How does an antibody grip a mostly helical surface where charged side chains lie beside greasy ones, and glycines leave stretches of backbone exposed? That is the problem posed by this site on a DUF3502 domain-containing protein from Lachnospiraceae.

Target sequence, possibly one domain of the protein: MINMPPPVDTLVPGLAFEGEDAKIVTEGTLTIGGYVSQAQVQFIDGNLDIEKDWDAYIQKLKDMGVEEYIAAYQRGYDAYMAAAEAAGN

Starting antibody Fv: VH: QVQLQQPGAELVRPGASVKLSCKASGYTFTGYAMNWFKQRPDQGLEWIGRISPLLRSIHYNQKFKDKAILTVDRSSSTAYMQLSSLTSEDSAVYYCTRMDFSIELAGPMDYWGQGTSVTVSS VL: DVVMTQTPLSLPVSLGDQASISCRSSQTVFSLFGNTFLHWYLQKPGQSPKLLIYKVSDRFSGVPDRFSGSGSGTDFTLKISRVEAEDLGVYFCSQYDPLSDTFGGGTKLEIK

The two are predicted to dock like this:
Amino acid sequence: MINMPPPVDTLVPGLAFEGEDAKIVTEGTLTIGGYVSQAQVQFIDGNLDIEKDWDAYIQKLKDMGVEEYIAAYQRGYDAYMAAAEAAGN
Amino acid sequence: QVQLQQPGAELVRPGASVKLSCKASGYTFTGYAMNWFKQRPDQGLEWIGRISPLLRSIHYNQKFKDKAILTVDRSSSTAYMQLSSLTSEDSAVYYCTRMDFSIELAGPMDYWGQGTSVTVSS
Amino acid sequence: DVVMTQTPLSLPVSLGDQASISCRSSQTVFSLFGNTFLHWYLQKPGQSPKLLIYKVSDRFSGVPDRFSGSGSGTDFTLKISRVEAEDLGVYFCSQYDPLSDTFGGGTKLEIK
């Protein structure tokens, strides 16, 4: 663990995010994460139908910036793995 | 110090469009979302929408989706809201406000512009 | 849509009085990691709103300790232990939900 900024460790234990990526992850969790939690309940209740509503749900996630959210997580993971490899040499 | 600068007043004709500006300074503009609100004297504050440079996303209140267009210019640290097809119902003060999504602040609007008074008159 | 209802609409007071303002939401206010996203703002005459209280009860920087917030679920209260002249204006509660930001209609704190 090379960097562990404490304020965002409740989102992804063991990963640290720096600067703009920490903000992307925090905002994405409160927006996209909250929406996903609400939508999951609606799929379970049958208020949304997986076969009928899935494509619209995925497009809504994209409109909310899910690709930027995932990319921030990927950058954090890639930096962690690069630092672990350098230390392991 | 954080500042959001808005022009004080706009006088426009019915049916026209207006583009309201909100120039940010004193912080990293792209690190925060920007909300827009409408306030009429007898109506309180109505949320129009939120634009996020971080997530490259825009959320509109459904009531305003055909009325307002939110954009940003990152090079000038300026947020914009264009209002179209103006009527007397659009006469109001319009605020921009920064939203901090850190867990400790839970997404409140910690800094507000001074507001732009839009008057739509025939 | 979440509706935030404030009472009273107008609260006349004498300086030094205790004041209490209620905010009720149409559904349980969004909560994440044990934090409830309910906030309070003060708008003084001719000014923009200013943040007072966030997450139900946390005072924003520079806000005097005579302001306190409480509540849970759908019912929330802002209290002012001893009203001063600088406290006069309109108080708003607000809620954050993943798809919206909703304000109450406001409570005007004014001199009797």

Numbering runs sequentially along each chain. Binder residues are marked VH or VL, and unmarked residues belong to the target. Every structure and every gain or loss in binding here is computed, with no measurement to confirm it. Each candidate is compared with the parent, the best design up to that point.

In CDR-H2, VH Ser52 hydrogen-bonds to Glu27, and VH Leu55 rests against the same glutamate. What does VH Ser52→Thr + Leu55→Phe do?

Prediction: The pair is harmful. The antibody binds in a different pose, with VH Phe55 against Ile24, Gly28, Met64 and their neighbors, while VH Thr52 lacks the hydrogen bond. Losing that anchor may outweigh the new packing, though neither replacement is tested alone.

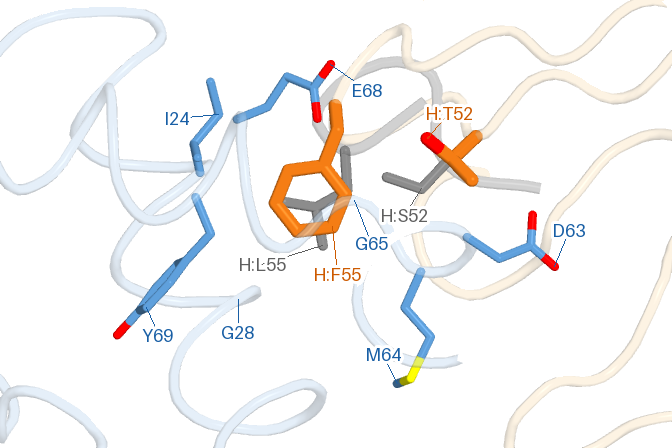
VH Ser52→Thr + Leu55→Phe near Ile24, Gly28 and Met64, with old side chains gray, new ones orange and target residues blue. Here and below, any dashes link polar atoms that lie close in one sampled model; the description keeps to bonds found in a majority of the models.

In CDR-H1, VH Tyr32 hydrogen-bonds to Lys23, and VH Ala33 grazes Glu27. How does VH Tyr32→Asp + Ala33→Tyr fare?

Prediction: Affinity is expected to fall sharply. No reliable binding arrangement emerges, so there are no new contacts to interpret, and either replacement could be responsible.

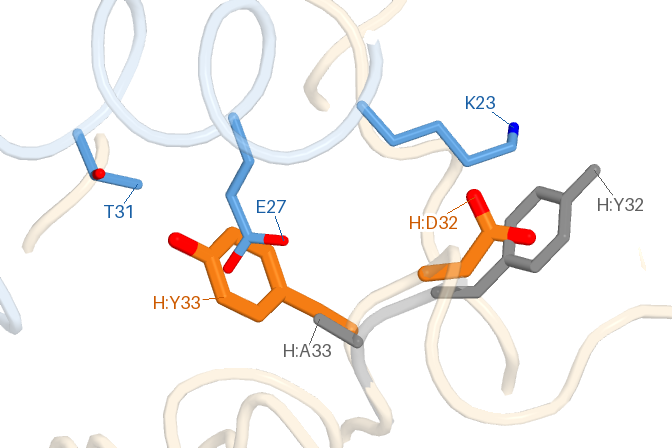
VH Tyr32→Asp + Ala33→Tyr, overlaid on the parent's pose, with Lys23, Glu27 and Thr31.

VH Arg56, in CDR-H2, lies against Glu68. What follows from VH Arg56→Glu?

Prediction: Modelled affinity falls. The new carboxylate sits close to that of Glu68, probably turning attraction into repulsion.

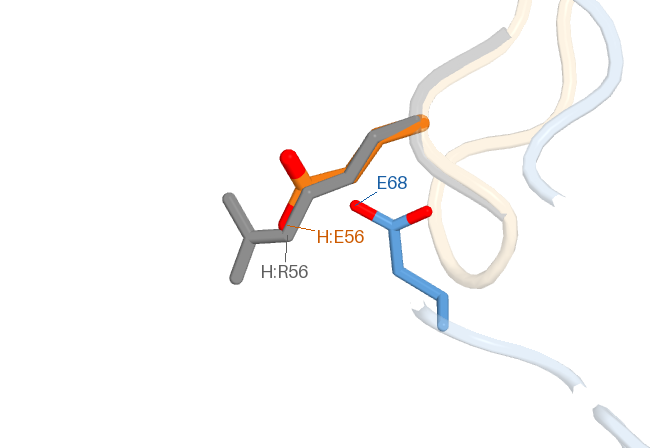
VH Arg56→Glu beside Glu68.

VH Pro108, in CDR-H3, has no consistent target contact, while VL Phe37, in CDR-L1, presses on Leu30. What about VH Pro108→Val + VL Phe37→Tyr?

Prediction: The pair is helpful, and this candidate becomes the parent. VH Val108 also makes no lasting contact, and VL Tyr37 only brushes Leu30, but VH Ile103 and VH Ala106 now pack against that leucine. VH Arg56 lets go of Glu68, and VL Phe33 of Thr29. CDR-H3 may be settling differently around Leu30, though the credit cannot be assigned to either replacement.

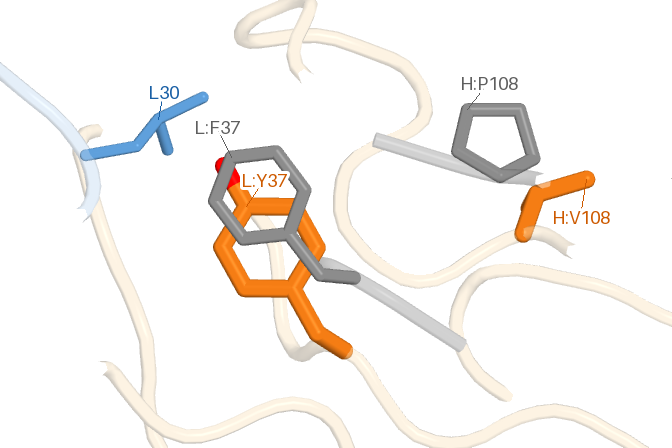
VH Pro108→Val + VL Phe37→Tyr, shown with Leu30.

VL Phe33, in CDR-L1, now has no persistent contact with the target. Does VL Phe33→Lys matter?

Prediction: It is harmless but brings no gain, so the parent stays. The lysine finds no steady partner either, which likely explains the indifference. Elsewhere, VH Phe101 gains Thr26 and VH Ile103 leaves Leu30.

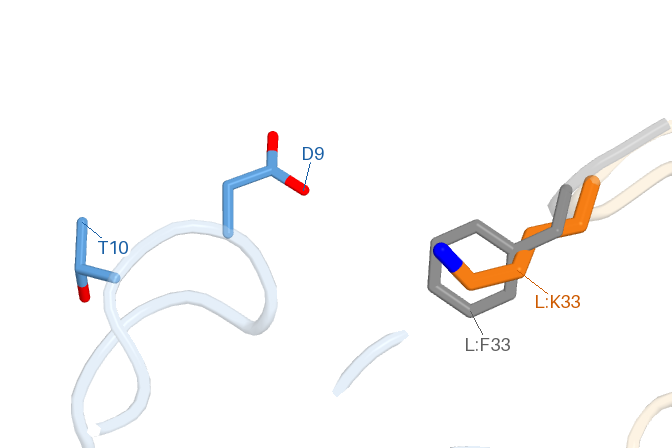
VL Phe33→Lys, shown with Asp9 and Thr10.

Next door, VL Leu32 sits against Leu30. What is the effect of VL Leu32→Phe?

Prediction: Computed affinity rises, and this candidate is the new parent. The ring keeps Leu30 and also covers Gly33 and Gly34. Glycines leave a bare patch on a helix, which plausibly suits a flat aromatic face. VL Phe30 gains Gln38 and VH Phe101 gains Thr26, while VH Ile103 loses Leu30 and VL Pro98 loses Thr31.

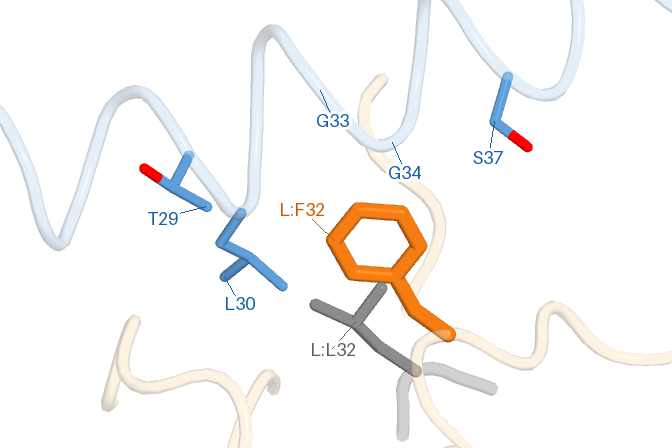
VL Leu32→Phe with Leu30, Gly33 and Gly34.

With VL Phe32 spanning Leu30, Gly33 and Gly34, what happens on making VL Phe32→Asn?

Prediction: The replacement is harmful. Asparagine hardly reaches Leu30 and leaves the glycines uncovered, and VL Phe30 loses Gln38. A short, polar side chain seems a poor match for this patch.

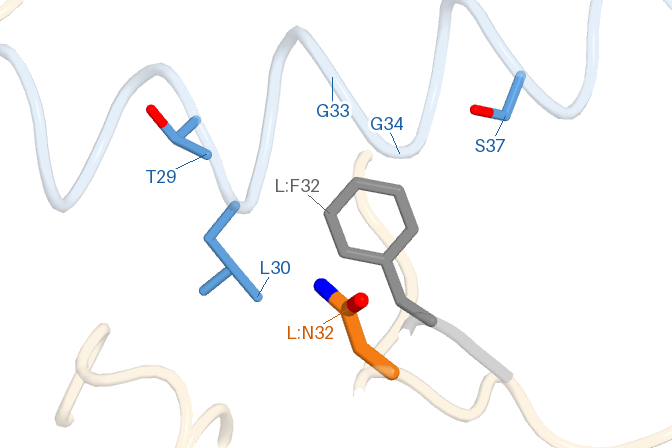
VL Phe32→Asn with Leu30, Gly33 and Gly34.

VH Ser102, in CDR-H3, skims Thr26 and Leu30, and the parent still has VL Phe32 over Leu30 and the glycines. How does VH Ser102→Thr + VL Phe32→Leu compare?

Prediction: Expected affinity falls. VH Thr102 makes the same faint contacts as serine, while VL Leu32 only grazes Leu30. Losing the ring is the likely cause, given the earlier comparison of leucine and phenylalanine, although the threonine may contribute.

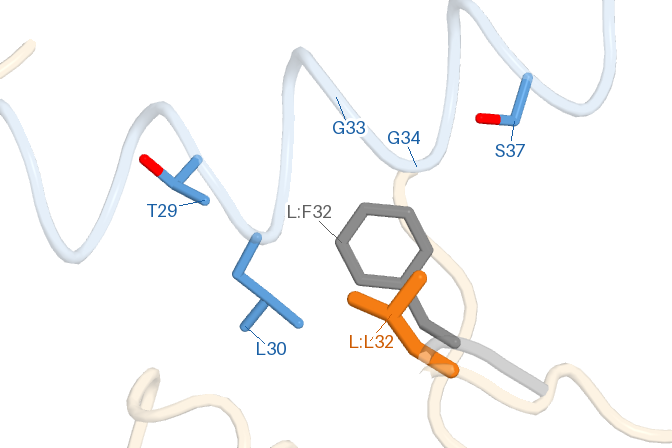
VL Phe32→Leu with Leu30, Gly33 and Gly34.

In CDR-L3, VL Leu99 nestles against Tyr35 and Met64. What does VL Leu99→Ile change?

Prediction: The swap is about neutral and is not kept. Isoleucine holds Tyr35 but loses Met64, suggesting that the latter contact adds little here.

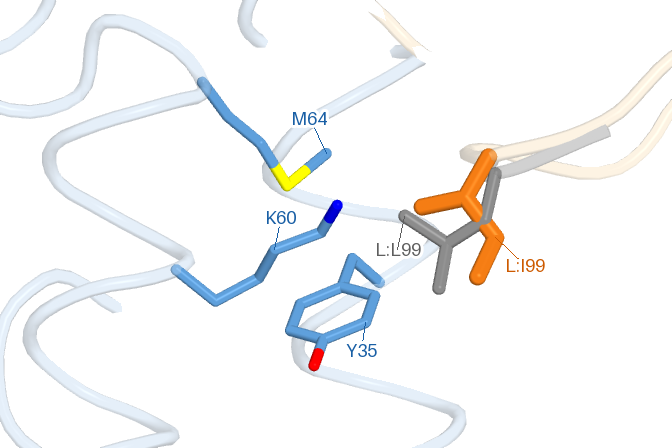
VL Leu99→Ile near Tyr35, Lys60 and Met64.

VL Tyr37 has only a glancing contact with Leu30. What comes of VL Tyr37→Arg?

Prediction: It is very harmful. Arginine touches Leu30 just as lightly, and small contact shifts in VH do not explain so large a loss. Perhaps an aromatic ring here supports the neighboring loops, or a charge is costly beside the leucine.

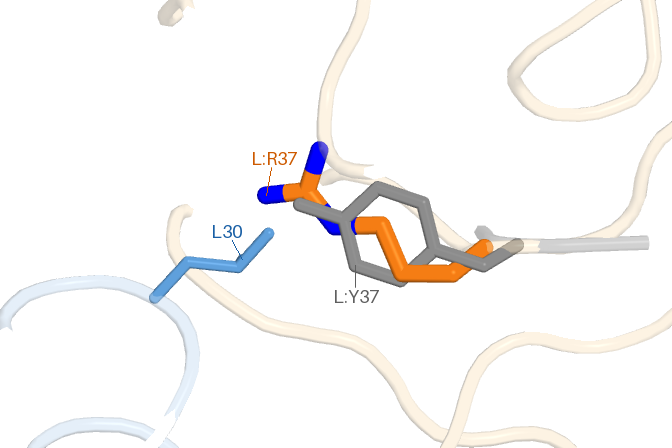
VL Tyr37→Arg beside Leu30.

Back at VL Leu99, which contacts Tyr35 and Met64, how does VL Leu99→Met do?

Prediction: Modelled affinity barely moves, and leucine stays. Methionine keeps both contacts and adds Lys60. All three hydrophobic side chains reach Tyr35, which may be enough at this position.

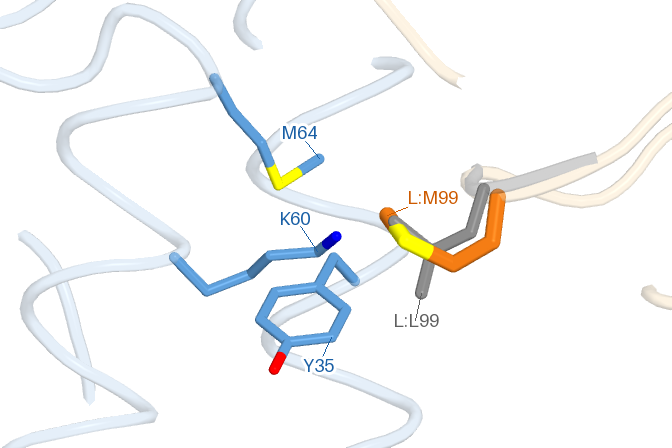
VL Leu99→Met near Tyr35, Lys60 and Met64.

VH Phe101, in CDR-H3, lies along Thr26 and Glu27. What is the result of VH Phe101→Tyr?

Prediction: It is harmless, with no clear advantage over the parent, which stays. Tyrosine hydrogen-bonds to Glu27 and packs against it and Leu30, but gives up Thr26. The new bond may only repay the cost of taking polar groups out of water.

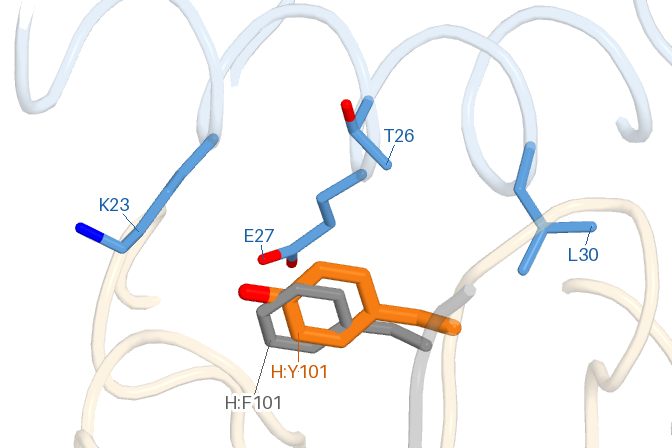
VH Phe101→Tyr among Lys23, Thr26, Glu27 and Leu30.

VH Ser102 makes slight contact with Thr26 and Leu30. What does VH Ser102→Leu bring?

Prediction: Computed affinity falls. Leucine merely brushes Thr26, while VH Ile103 gains Leu30 and VH Leu55 loses Ile24. The contacts give no clear cause, though the extra bulk may disturb the loop without finding a pocket.

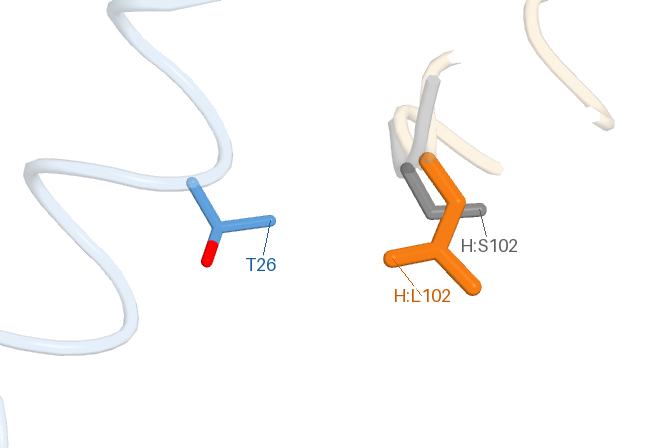
VH Ser102→Leu beside Thr26.

VH His59, in CDR-H2, leans on Met64. How is VH His59→Gln received?

Prediction: It makes little difference, and histidine is retained. Glutamine trades the packing for a hydrogen bond to Lys60, apparently an even exchange.

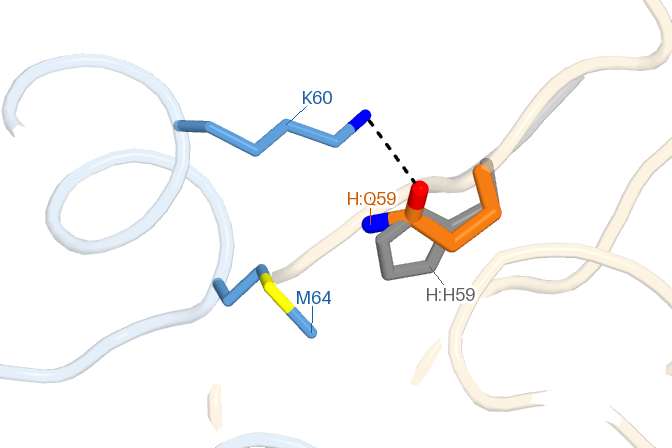
VH His59→Gln with Lys60 and Met64.

In the same loop, VH Leu54 fits against Glu20, Lys23 and Ile24, and VH Ser57 against Met64. Where does VH Leu54→Asn + Ser57→Leu lead?

Prediction: The pair is harmful. VH Asn54 keeps Lys23 and Ile24 and hydrogen-bonds to Glu27, but loses Glu20. VH Leu57 still meets Met64, while VH Leu55 loses Ile24 and VH His59 loses Met64. Poorer packing along the loop may outweigh the new bond, but the two replacements cannot be judged separately.

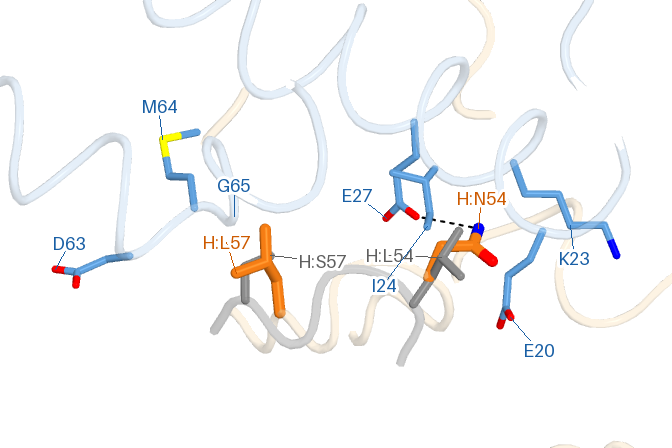
VH Leu54→Asn + Ser57→Leu with Glu20, Lys23, Ile24, Glu27 and Met64.

The best design overall carries VH Pro108→Val + VL Leu32→Phe + VL Phe37→Tyr. It is predicted to bind far better than the start, with moderate confidence in the modelled interface.

Final sequences: VH: QVQLQQPGAELVRPGASVKLSCKASGYTFTGYAMNWFKQRPDQGLEWIGRISPLLRSIHYNQKFKDKAILTVDRSSSTAYMQLSSLTSEDSAVYYCTRMDFSIELAGVMDYWGQGTSVTVSS VL: DVVMTQTPLSLPVSLGDQASISCRSSQTVFSFFGNTYLHWYLQKPGQSPKLLIYKVSDRFSGVPDRFSGSGSGTDFTLKISRVEAEDLGVYFCSQYDPLSDTFGGGTKLEIK

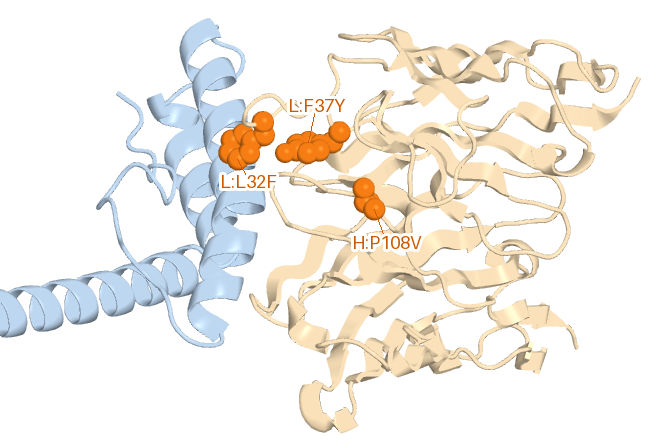
The whole final complex, with the target pale blue, the binder pale orange and side chains that differ from the start as orange spheres.

For this target, the predictions favor nonpolar cover around Leu30, Gly33 and Gly34, above all a flat ring at VL 32. VL Tyr96 and VH Ala106 also enclose Leu30, and VL Tyr37 is favored together with VH Val108. Further along, VL Phe30 and VL Pro98 pack near Gly34, VL Asp97 hydrogen-bonds to Gln38, and VL 99 accepts leucine, isoleucine or methionine against Tyr35.

On the VH side, the favored model keeps Ser52 bonded to the target's Glu27, leucines at VH 54 and 55 against Ile24, and an aromatic at VH 101. VH Arg56 and VH Arg74 form salt bridges with Glu68 and Glu20, respectively.

The predictions argue against an acid at VH 56, arginine at VL 37, leucine or asparagine at VL 32, leucine at VH 102, and the paired replacements tried in CDR-H1 and CDR-H2. A new hydrogen bond at VH 59 or VH 101 brings no clear predicted gain.